Nanobody mutations against a DUF1320 domain-containing protein

The target is a DUF1320 domain-containing protein from Ignavibacteria bacterium.

Target sequence: MYSSREDFDKVINNDDLAALTGEQGDESLFAAIESADSIIDGYLSSVCTVLPLVNVPPVIRQLSIDIGLYNLHTRVQFKDIPEWVSKKYDNAIKMLRSISKGELILPGIIPEERLSKIIIGSDEKRTFK

Starting nanobody, numbered sequentially along the chain: DVQLVESGGGLVHPGGSLRLSCAASGRTSSIFAMGWFRQAPGKDREFVAAILLDIDYTYYADSVQGRFTISRDNDKNSVYLQMNSLKPEDTAVYYCAALDTPSVYWDDDDVDYWGRGTQVTVSS

Modelled complex:
């Protein structure tokens, strides 16, 4: 998972989080994060061959938080999702689209073409040393 | 060339708040993203927060998530760091940083422009 319960404790108060997760508590939160991470991996798959990411950069953690928070709001029968939650989600998707098109460079991610050249033409021990 | 000028640093008690400002001037149309770093005495300079200027996407270091908010003013090419719930470990020189390349990677070597820094001291 790209984010954790502790990350959500920092961005939403405990009462609001409890209201969104209900009796299932952390089970509901982890499902929302897993769904968020699947969306992120879907976009990253065009620029990265090693997924899920092992070392999670701050931008990816933030994407997981923003999308996960949106997912939590959609699981309960609220008529309206708060505008700030929806805006963070919309901007997260815009960010992911820019990454998938190669318009933004992520830390620690090696393009599939470059990784393939390293693996095909040389000893694996030379990768990323 | 791009020039970055920080302001708003100072002394504040624990639990207090402070707002840092960074004004960009010069060839500001080339700036892709702006952000903040900090350097405490005897420590390496570390990433704090960033904002991508075209889509206003913001992200933060773990240590400041939920307490600090980065924002910007389109008309002035300025970014702000609202620092709430300040702790003694937030004491540092805070540096404005800018990227003119399309990257979300904020290592010291990848930053294109640095400000002079402004001191923030959190003391009980």

All structures and binding effects here are computed predictions, and none has been checked by experiment.

1. Pro102Ile+Ser103Asn. In the nanobody's CDR3, Pro102 makes a backbone-to-backbone hydrogen bond with target Ile105, while Ser103 only grazes target Leu104 and Ile105. The pair is expected to hurt binding badly, so the starting sequence remains the working design. The mutant cannot be placed reliably on the target. Proline's ring may hold the loop in shape for backbone pairing, although the two mutations are not separated here.

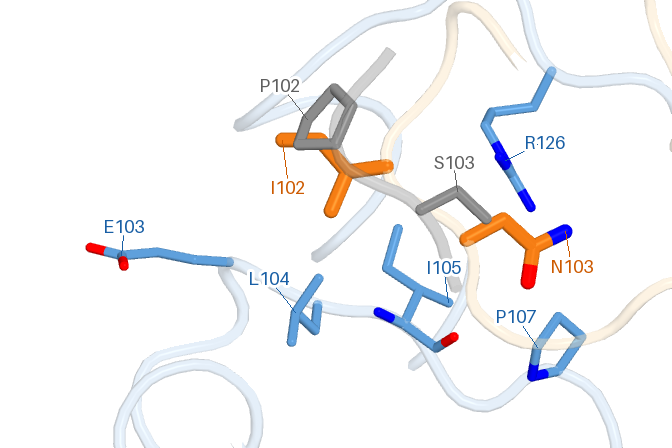
Pro102Ile+Ser103Asn beside target Leu104, Ile105 and Pro107, with old side chains gray, new ones orange and target residues blue. In every panel, a dashed line is a polar contact in that particular model; the text counts only contacts that most of the models share.

2. Phe32Leu+Tyr57Lys. Phe32 in CDR1 rests against target Leu104. Tyr57 in CDR2 lies among target Gln62, Leu63, Asn91, Ala92 and Met95, hydrogen bonding to the target's Asp66 and Leu63 backbone. This mutant is also expected to hurt greatly, and no dependable binding arrangement emerges. Lysine could in principle pair with Asp66, but a flexible, charged chain probably replaces an enclosed ring poorly. Shrinking Phe32 may contribute.

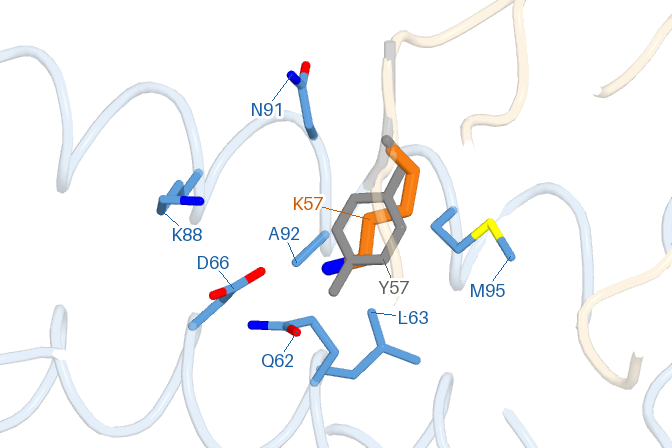
Tyr57Lys overlaid on the earlier pose, among target Gln62, Leu63, Asp66, Asn91 and Met95.

3. Val104Thr. Val104 in CDR3 touches target Val59, Met95 and Leu106, and its backbone pairs with that of target Ile105. On its own, this mutation is expected to hurt severely, leaving the nanobody's position uncertain. Threonine has nearly the shape of valine but replaces a methyl with a hydroxyl, so the likely cost is burying a polar group in a hydrophobic patch.

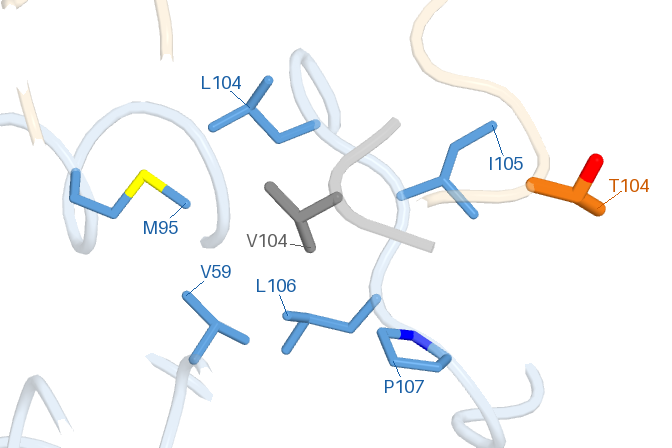
Val104Thr overlaid on the earlier pose, with target Val59, Met95, Ile105 and Leu106.

4. Tyr105Asp. Tyr105 in CDR3 leans on target Pro107. The change is expected to help, and the mutant becomes the working design. Asp105 touches both Pro57 and Pro107 of the target. Elsewhere, target Leu104 gains contact with nanobody Val104 and loses it with nanobody Leu52, while framework Asp62 switches its salt bridge from target Arg61 to Lys10. Asp105 forms no salt bridge itself, so removing the bulky ring may simply let the loop settle better.

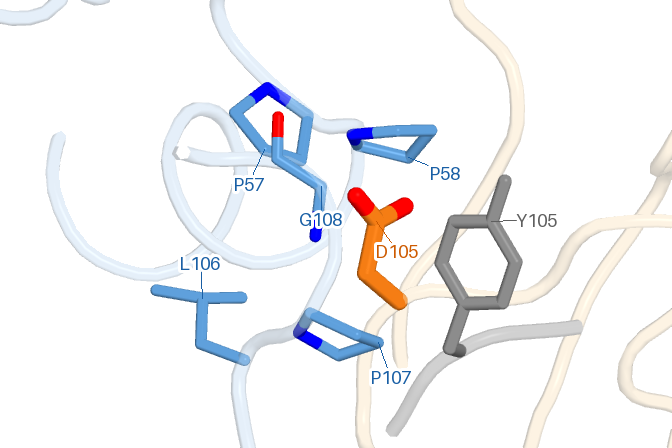
Tyr105Asp near target Pro57, Pro58 and Pro107.

5. Thr58Arg+Ser103Asp. Both old residues are peripheral: Thr58 in CDR2 brushes target Gln62 and Lys88, and Ser103 brushes target Ile105 and Pro107. Together the mutations are expected to hurt a great deal and are dropped. There is no trustworthy complex to explain why. Arginine might be repelled by target Lys88, or a second aspartate close to nanobody Asp105 might disturb CDR3.

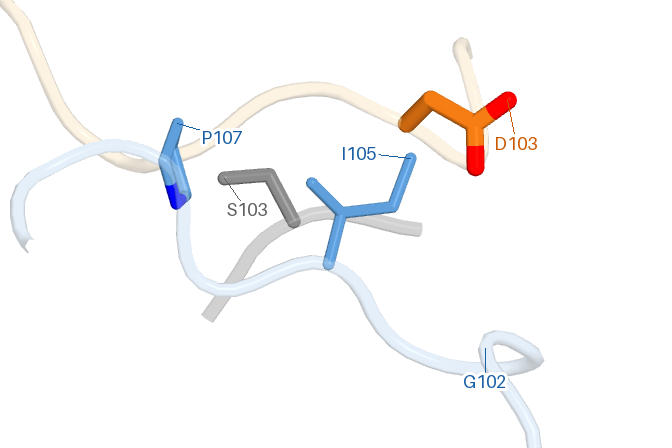
Ser103Asp superimposed on the earlier pose, near target Gly102, Ile105 and Pro107.

6. Leu53Trp+Thr58Ser. In CDR2, Leu53 has no consistent contact with the target, and Thr58 only skims target Gln62 and Lys88. This pair is expected to help, and both join the working design. Trp53 still lacks a steady contact, and Ser58 just reaches Gln62. Nearby, nanobody Leu52 regains target Leu104, and nanobody Ile55 settles against target Asn91, whose hydrogen bond moves from the backbone of Ile55 to that of neighboring Asp56. An indirect adjustment of CDR2 is plausible, but neither mutation can be credited alone.

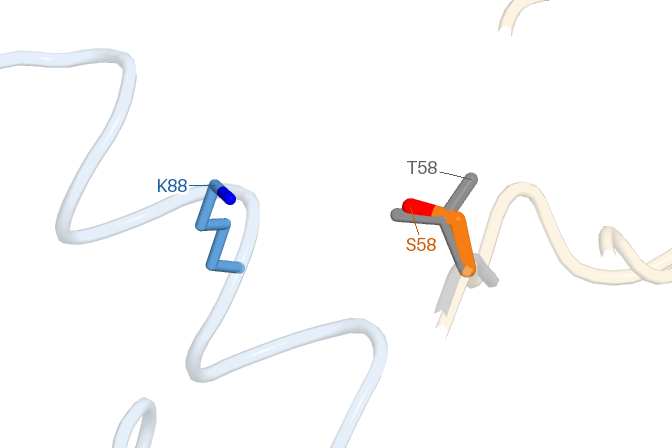
Thr58Ser shown with target Lys88.

7. Tyr59Val+Asp105Leu. Tyr59 in CDR2 covers target Pro58, Val59 and Gln62, while Asp105 now touches target Pro57. The combination is expected to hurt heavily and is not kept. The model finds no convincing placement for it. Valine is probably too short to span the surface under the tyrosine ring, though this mutant does not separate that loss from the change in CDR3.

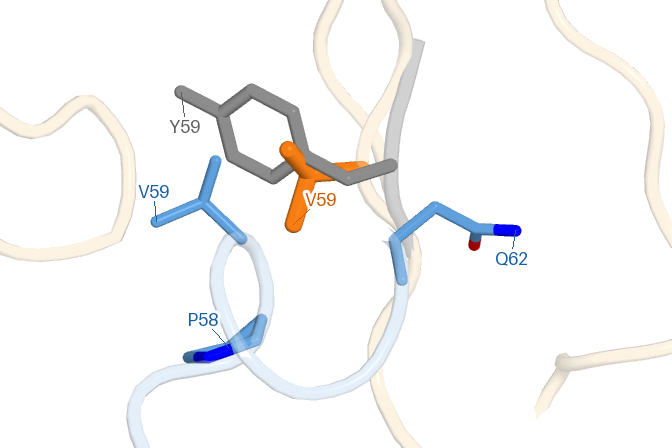
Tyr59Val overlaid on the earlier pose, against target Pro58, Val59 and Gln62.

8. Ile55Val+Asp105Glu. Ile55 in CDR2 sits on a target helix at Asn91, Lys94 and Met95, and Asp105 meets target Pro57. Though conservative, these mutations are expected to hurt substantially and are discarded. Val55 keeps Lys94 and Met95 but loses Asn91, while Glu105 reaches target Pro57 and Pro107. Nanobody Tyr57, Asp62 and Pro102 also lose their packing against target Asp66, Arg61 and Leu104, respectively. Either the shorter valine or the longer glutamate may shift how the whole nanobody sits.

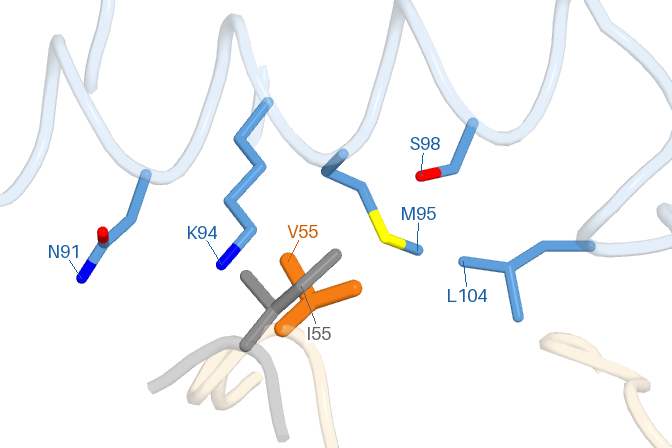
Ile55Val beside target Asn91, Lys94 and Met95.

9. Tyr57Trp+Ser103Thr. Tyr57 fits between two target helices, now hydrogen bonding to the target's Asp66 and the backbone of its Gln62 and Leu63. Ser103 lightly touches target Ile105 and Pro107. The mutant is expected to hurt badly, so the working design stands. Its contacts cannot be modeled reliably. Tryptophan is aromatic but larger and lacks the hydroxyl, so it probably cannot reproduce tyrosine's fit; a contribution from Thr103 remains possible.

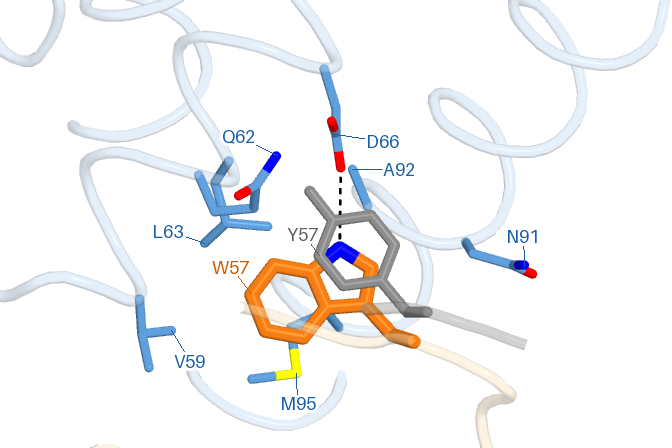
Tyr57Trp among target Gln62, Leu63, Asp66, Ala92 and Met95.

10. Tyr59Leu+Pro102Val. Tyr59 lies across target Pro58, Val59 and Gln62, while Pro102 touches target Leu104 and pairs with the backbone of target Ile105. Replacing both is expected to hurt greatly, and neither mutation is retained. No well-defined complex results. Both new side chains are hydrophobic, which suggests that shape matters here, whether tyrosine's flat ring, proline's rigidity or both.

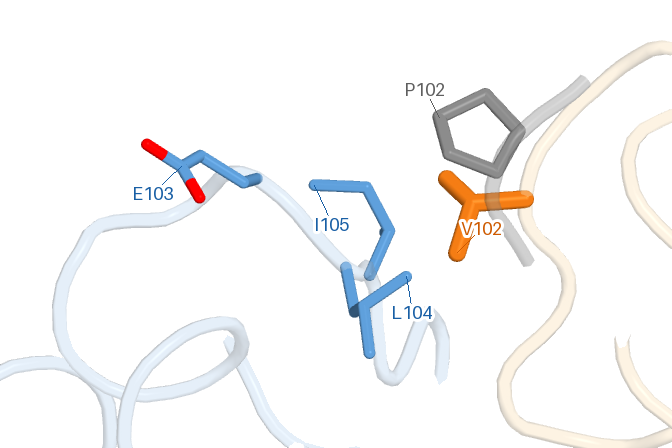
Pro102Val superimposed on the earlier pose, beside target Glu103, Leu104 and Ile105.

11. Leu52Ile+Ser103Asn. Leu52 in CDR2 contacts target Met95 and Leu104, and Ser103 sits at the fringe of target Ile105 and Pro107. These mutations are expected to help and are carried into the working design. Ile52 keeps only Met95, Asn103 rests against Pro107, and the backbone of nanobody Ile55 recovers its hydrogen bond to target Asn91. Isoleucine branches closer to the backbone and may position CDR2 better. Asn103 is tolerated here, which points toward Pro102Ile as the problem in mutant 1.

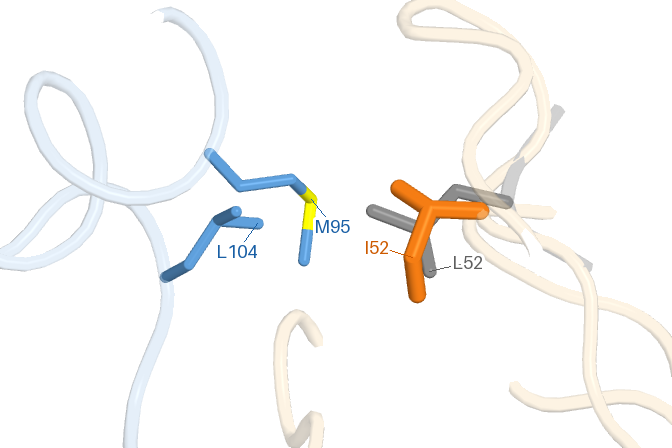
Leu52Ile next to target Met95 and Leu104.

12. Ile55Ala+Ser58Pro. Ile55 lies against target Asn91, Lys94 and Met95, with a backbone hydrogen bond to Asn91, while Ser58 hardly reaches target Gln62. The pair is expected to hurt severely and is set aside. Ala55 retains only Met95, and Pro58 stays marginal. Nanobody Asp56 loses its bond to Asn91 and nanobody Tyr57 its packing against target Asp66, although Pro102 in CDR3 gains packing against target Ile105. Lost hydrophobic bulk at position 55 would agree with mutant 8, but proline may also distort CDR2.

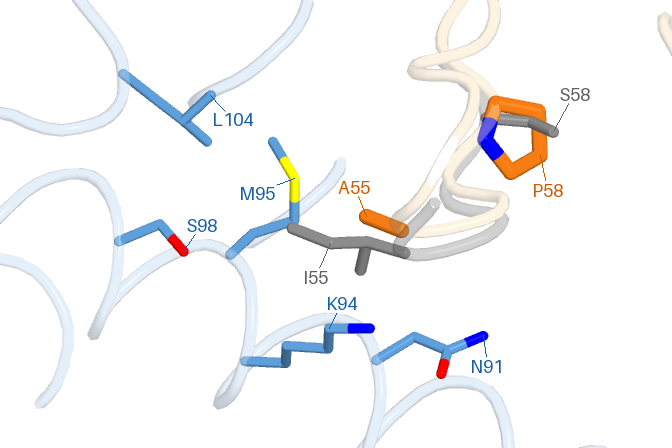
Ile55Ala+Ser58Pro with target Asn91, Lys94 and Met95.

13. Asn103Ser. Asn103, which touches target Pro107, returns to serine. This is expected to make little difference, and the working design keeps asparagine. Ser103 again only grazes target Ile105 and Pro107, so the closer contact seems to add little. Because this mutant retains Ile52, the gain in mutant 11 probably comes from Leu52Ile.

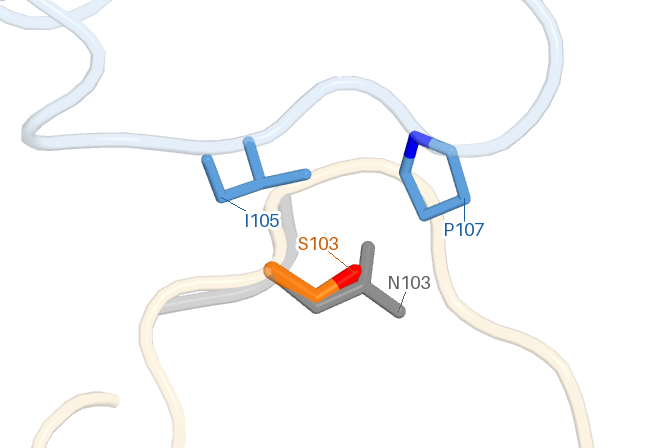
Asn103Ser beside target Ile105 and Pro107.

14. Tyr57Thr+Asn103Val. Tyr57 hydrogen bonds to Gln62, Leu63 and Asp66 on one target helix and touches Asn91, Ala92 and Met95 on another. Asn103 meets target Pro107. Expected to hurt heavily, this mutant is dropped, and it has no reliable bound structure. Threonine offers a hydroxyl but is presumably too short to fill the space or reach the same partners. The share due to Val103 is unknown.

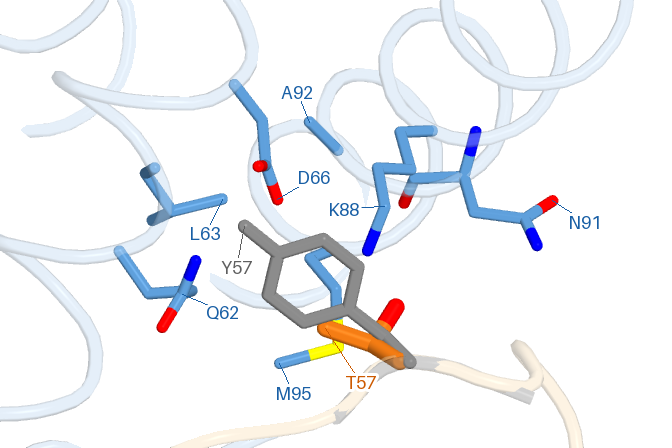
Tyr57Thr overlaid on the earlier pose, among target Gln62, Leu63, Asp66 and Met95.

15. Ile55Val+Tyr57Trp. Both CDR2 residues touch target Asn91 and Met95, and Tyr57 also bridges to target Gln62, Leu63 and Asp66. Changing them together is expected to hurt a great deal, leaving the working design as it is. Val55 only brushes target Asn91 and Lys94. Trp57 bonds to Asp66 and reaches target Val59, but loses the hydrogen bonds to the target backbone and contact with target Asn91 and Ala92. Nanobody Phe47 and Asp105 also come away from target Pro58 and Pro57, respectively. Both mutations probably loosen the hold on the Asn91 helix.

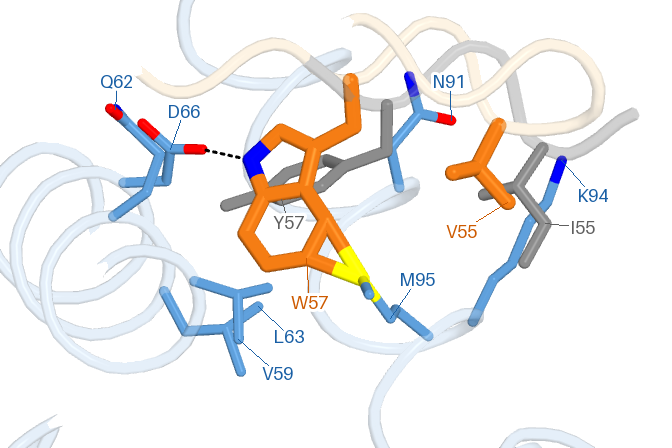
Ile55Val+Tyr57Trp with target Val59, Gln62, Asp66, Asn91 and Met95.

16. Ser58Tyr+Asp105Leu. Ser58 skims target Gln62, and Asp105 touches target Pro57. The pair is expected neither to help nor to hurt appreciably, and is not adopted. Tyr58 still makes only glancing contact, and Leu105 has no steady partner. Unless the two effects cancel, position 105 does not need a negative charge, making Tyr59Val the likelier cause of the loss in mutant 7.

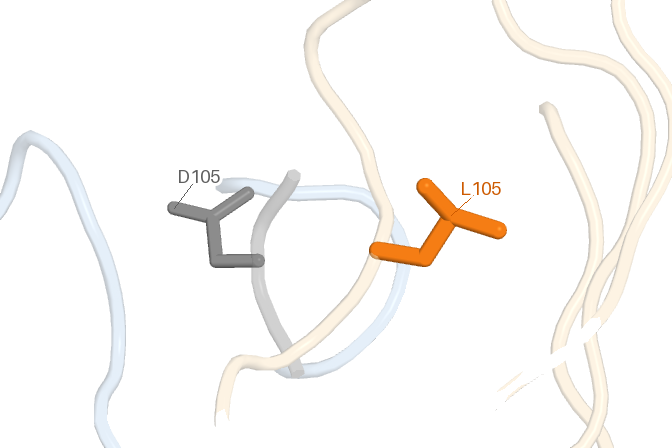
Asp105Leu with the old nanobody overlaid on the new pose and no target residue near enough to draw.

The best design is mutant 11, which carries Leu52Ile+Leu53Trp+Thr58Ser+Ser103Asn+Tyr105Asp. Its interface is modeled with confidence, and it is predicted to bind far better than the starting nanobody.

Final sequence: DVQLVESGGGLVHPGGSLRLSCAASGRTSSIFAMGWFRQAPGKDREFVAAIIWDIDYSYYADSVQGRFTISRDNDKNSVYLQMNSLKPEDTAVYYCAALDTPNVDWDDDDVDYWGRGTQVTVSS

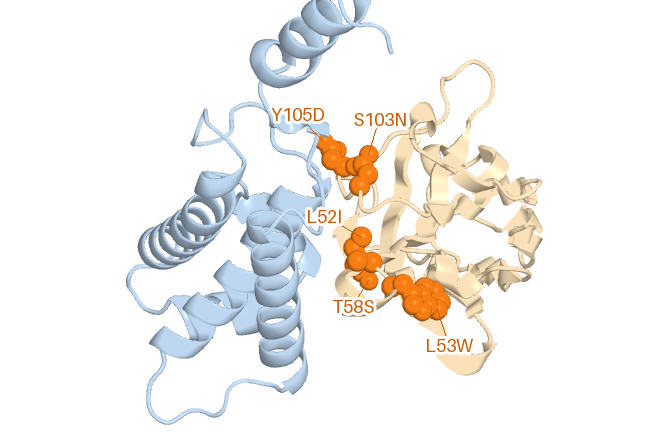
The final complex, with the target pale blue, the nanobody pale orange and side chains that differ from the start as orange spheres.

The predictions favor a nanobody whose CDR2 grips the target's helices while CDR3 pairs with the backbone of target Ile105. The clearest preference is for a nonpolar side chain at nanobody position 104, valine here, against target Met95 and Leu106. Paired mutations also support keeping Tyr57 for its ring and its bond to target Asp66, Tyr59 for coverage of target Pro58 and Val59, Ile55 for hydrophobic bulk, and Pro102 for loop shape. Isoleucine appears preferable to leucine at 52. Framework Phe47, Asp62 and Gln65 also contact the target, but their preferences are untested.

The edges allow more choice: serine or asparagine at nanobody position 103, probably serine or tyrosine at 58, and aspartate over tyrosine at 105. Trp53 is favored only as tested, together with Ser58. The predictions argue against adding polarity at 104, shortening 55, or replacing the rings at 57, 59 and 102, even where the substitution looks conservative.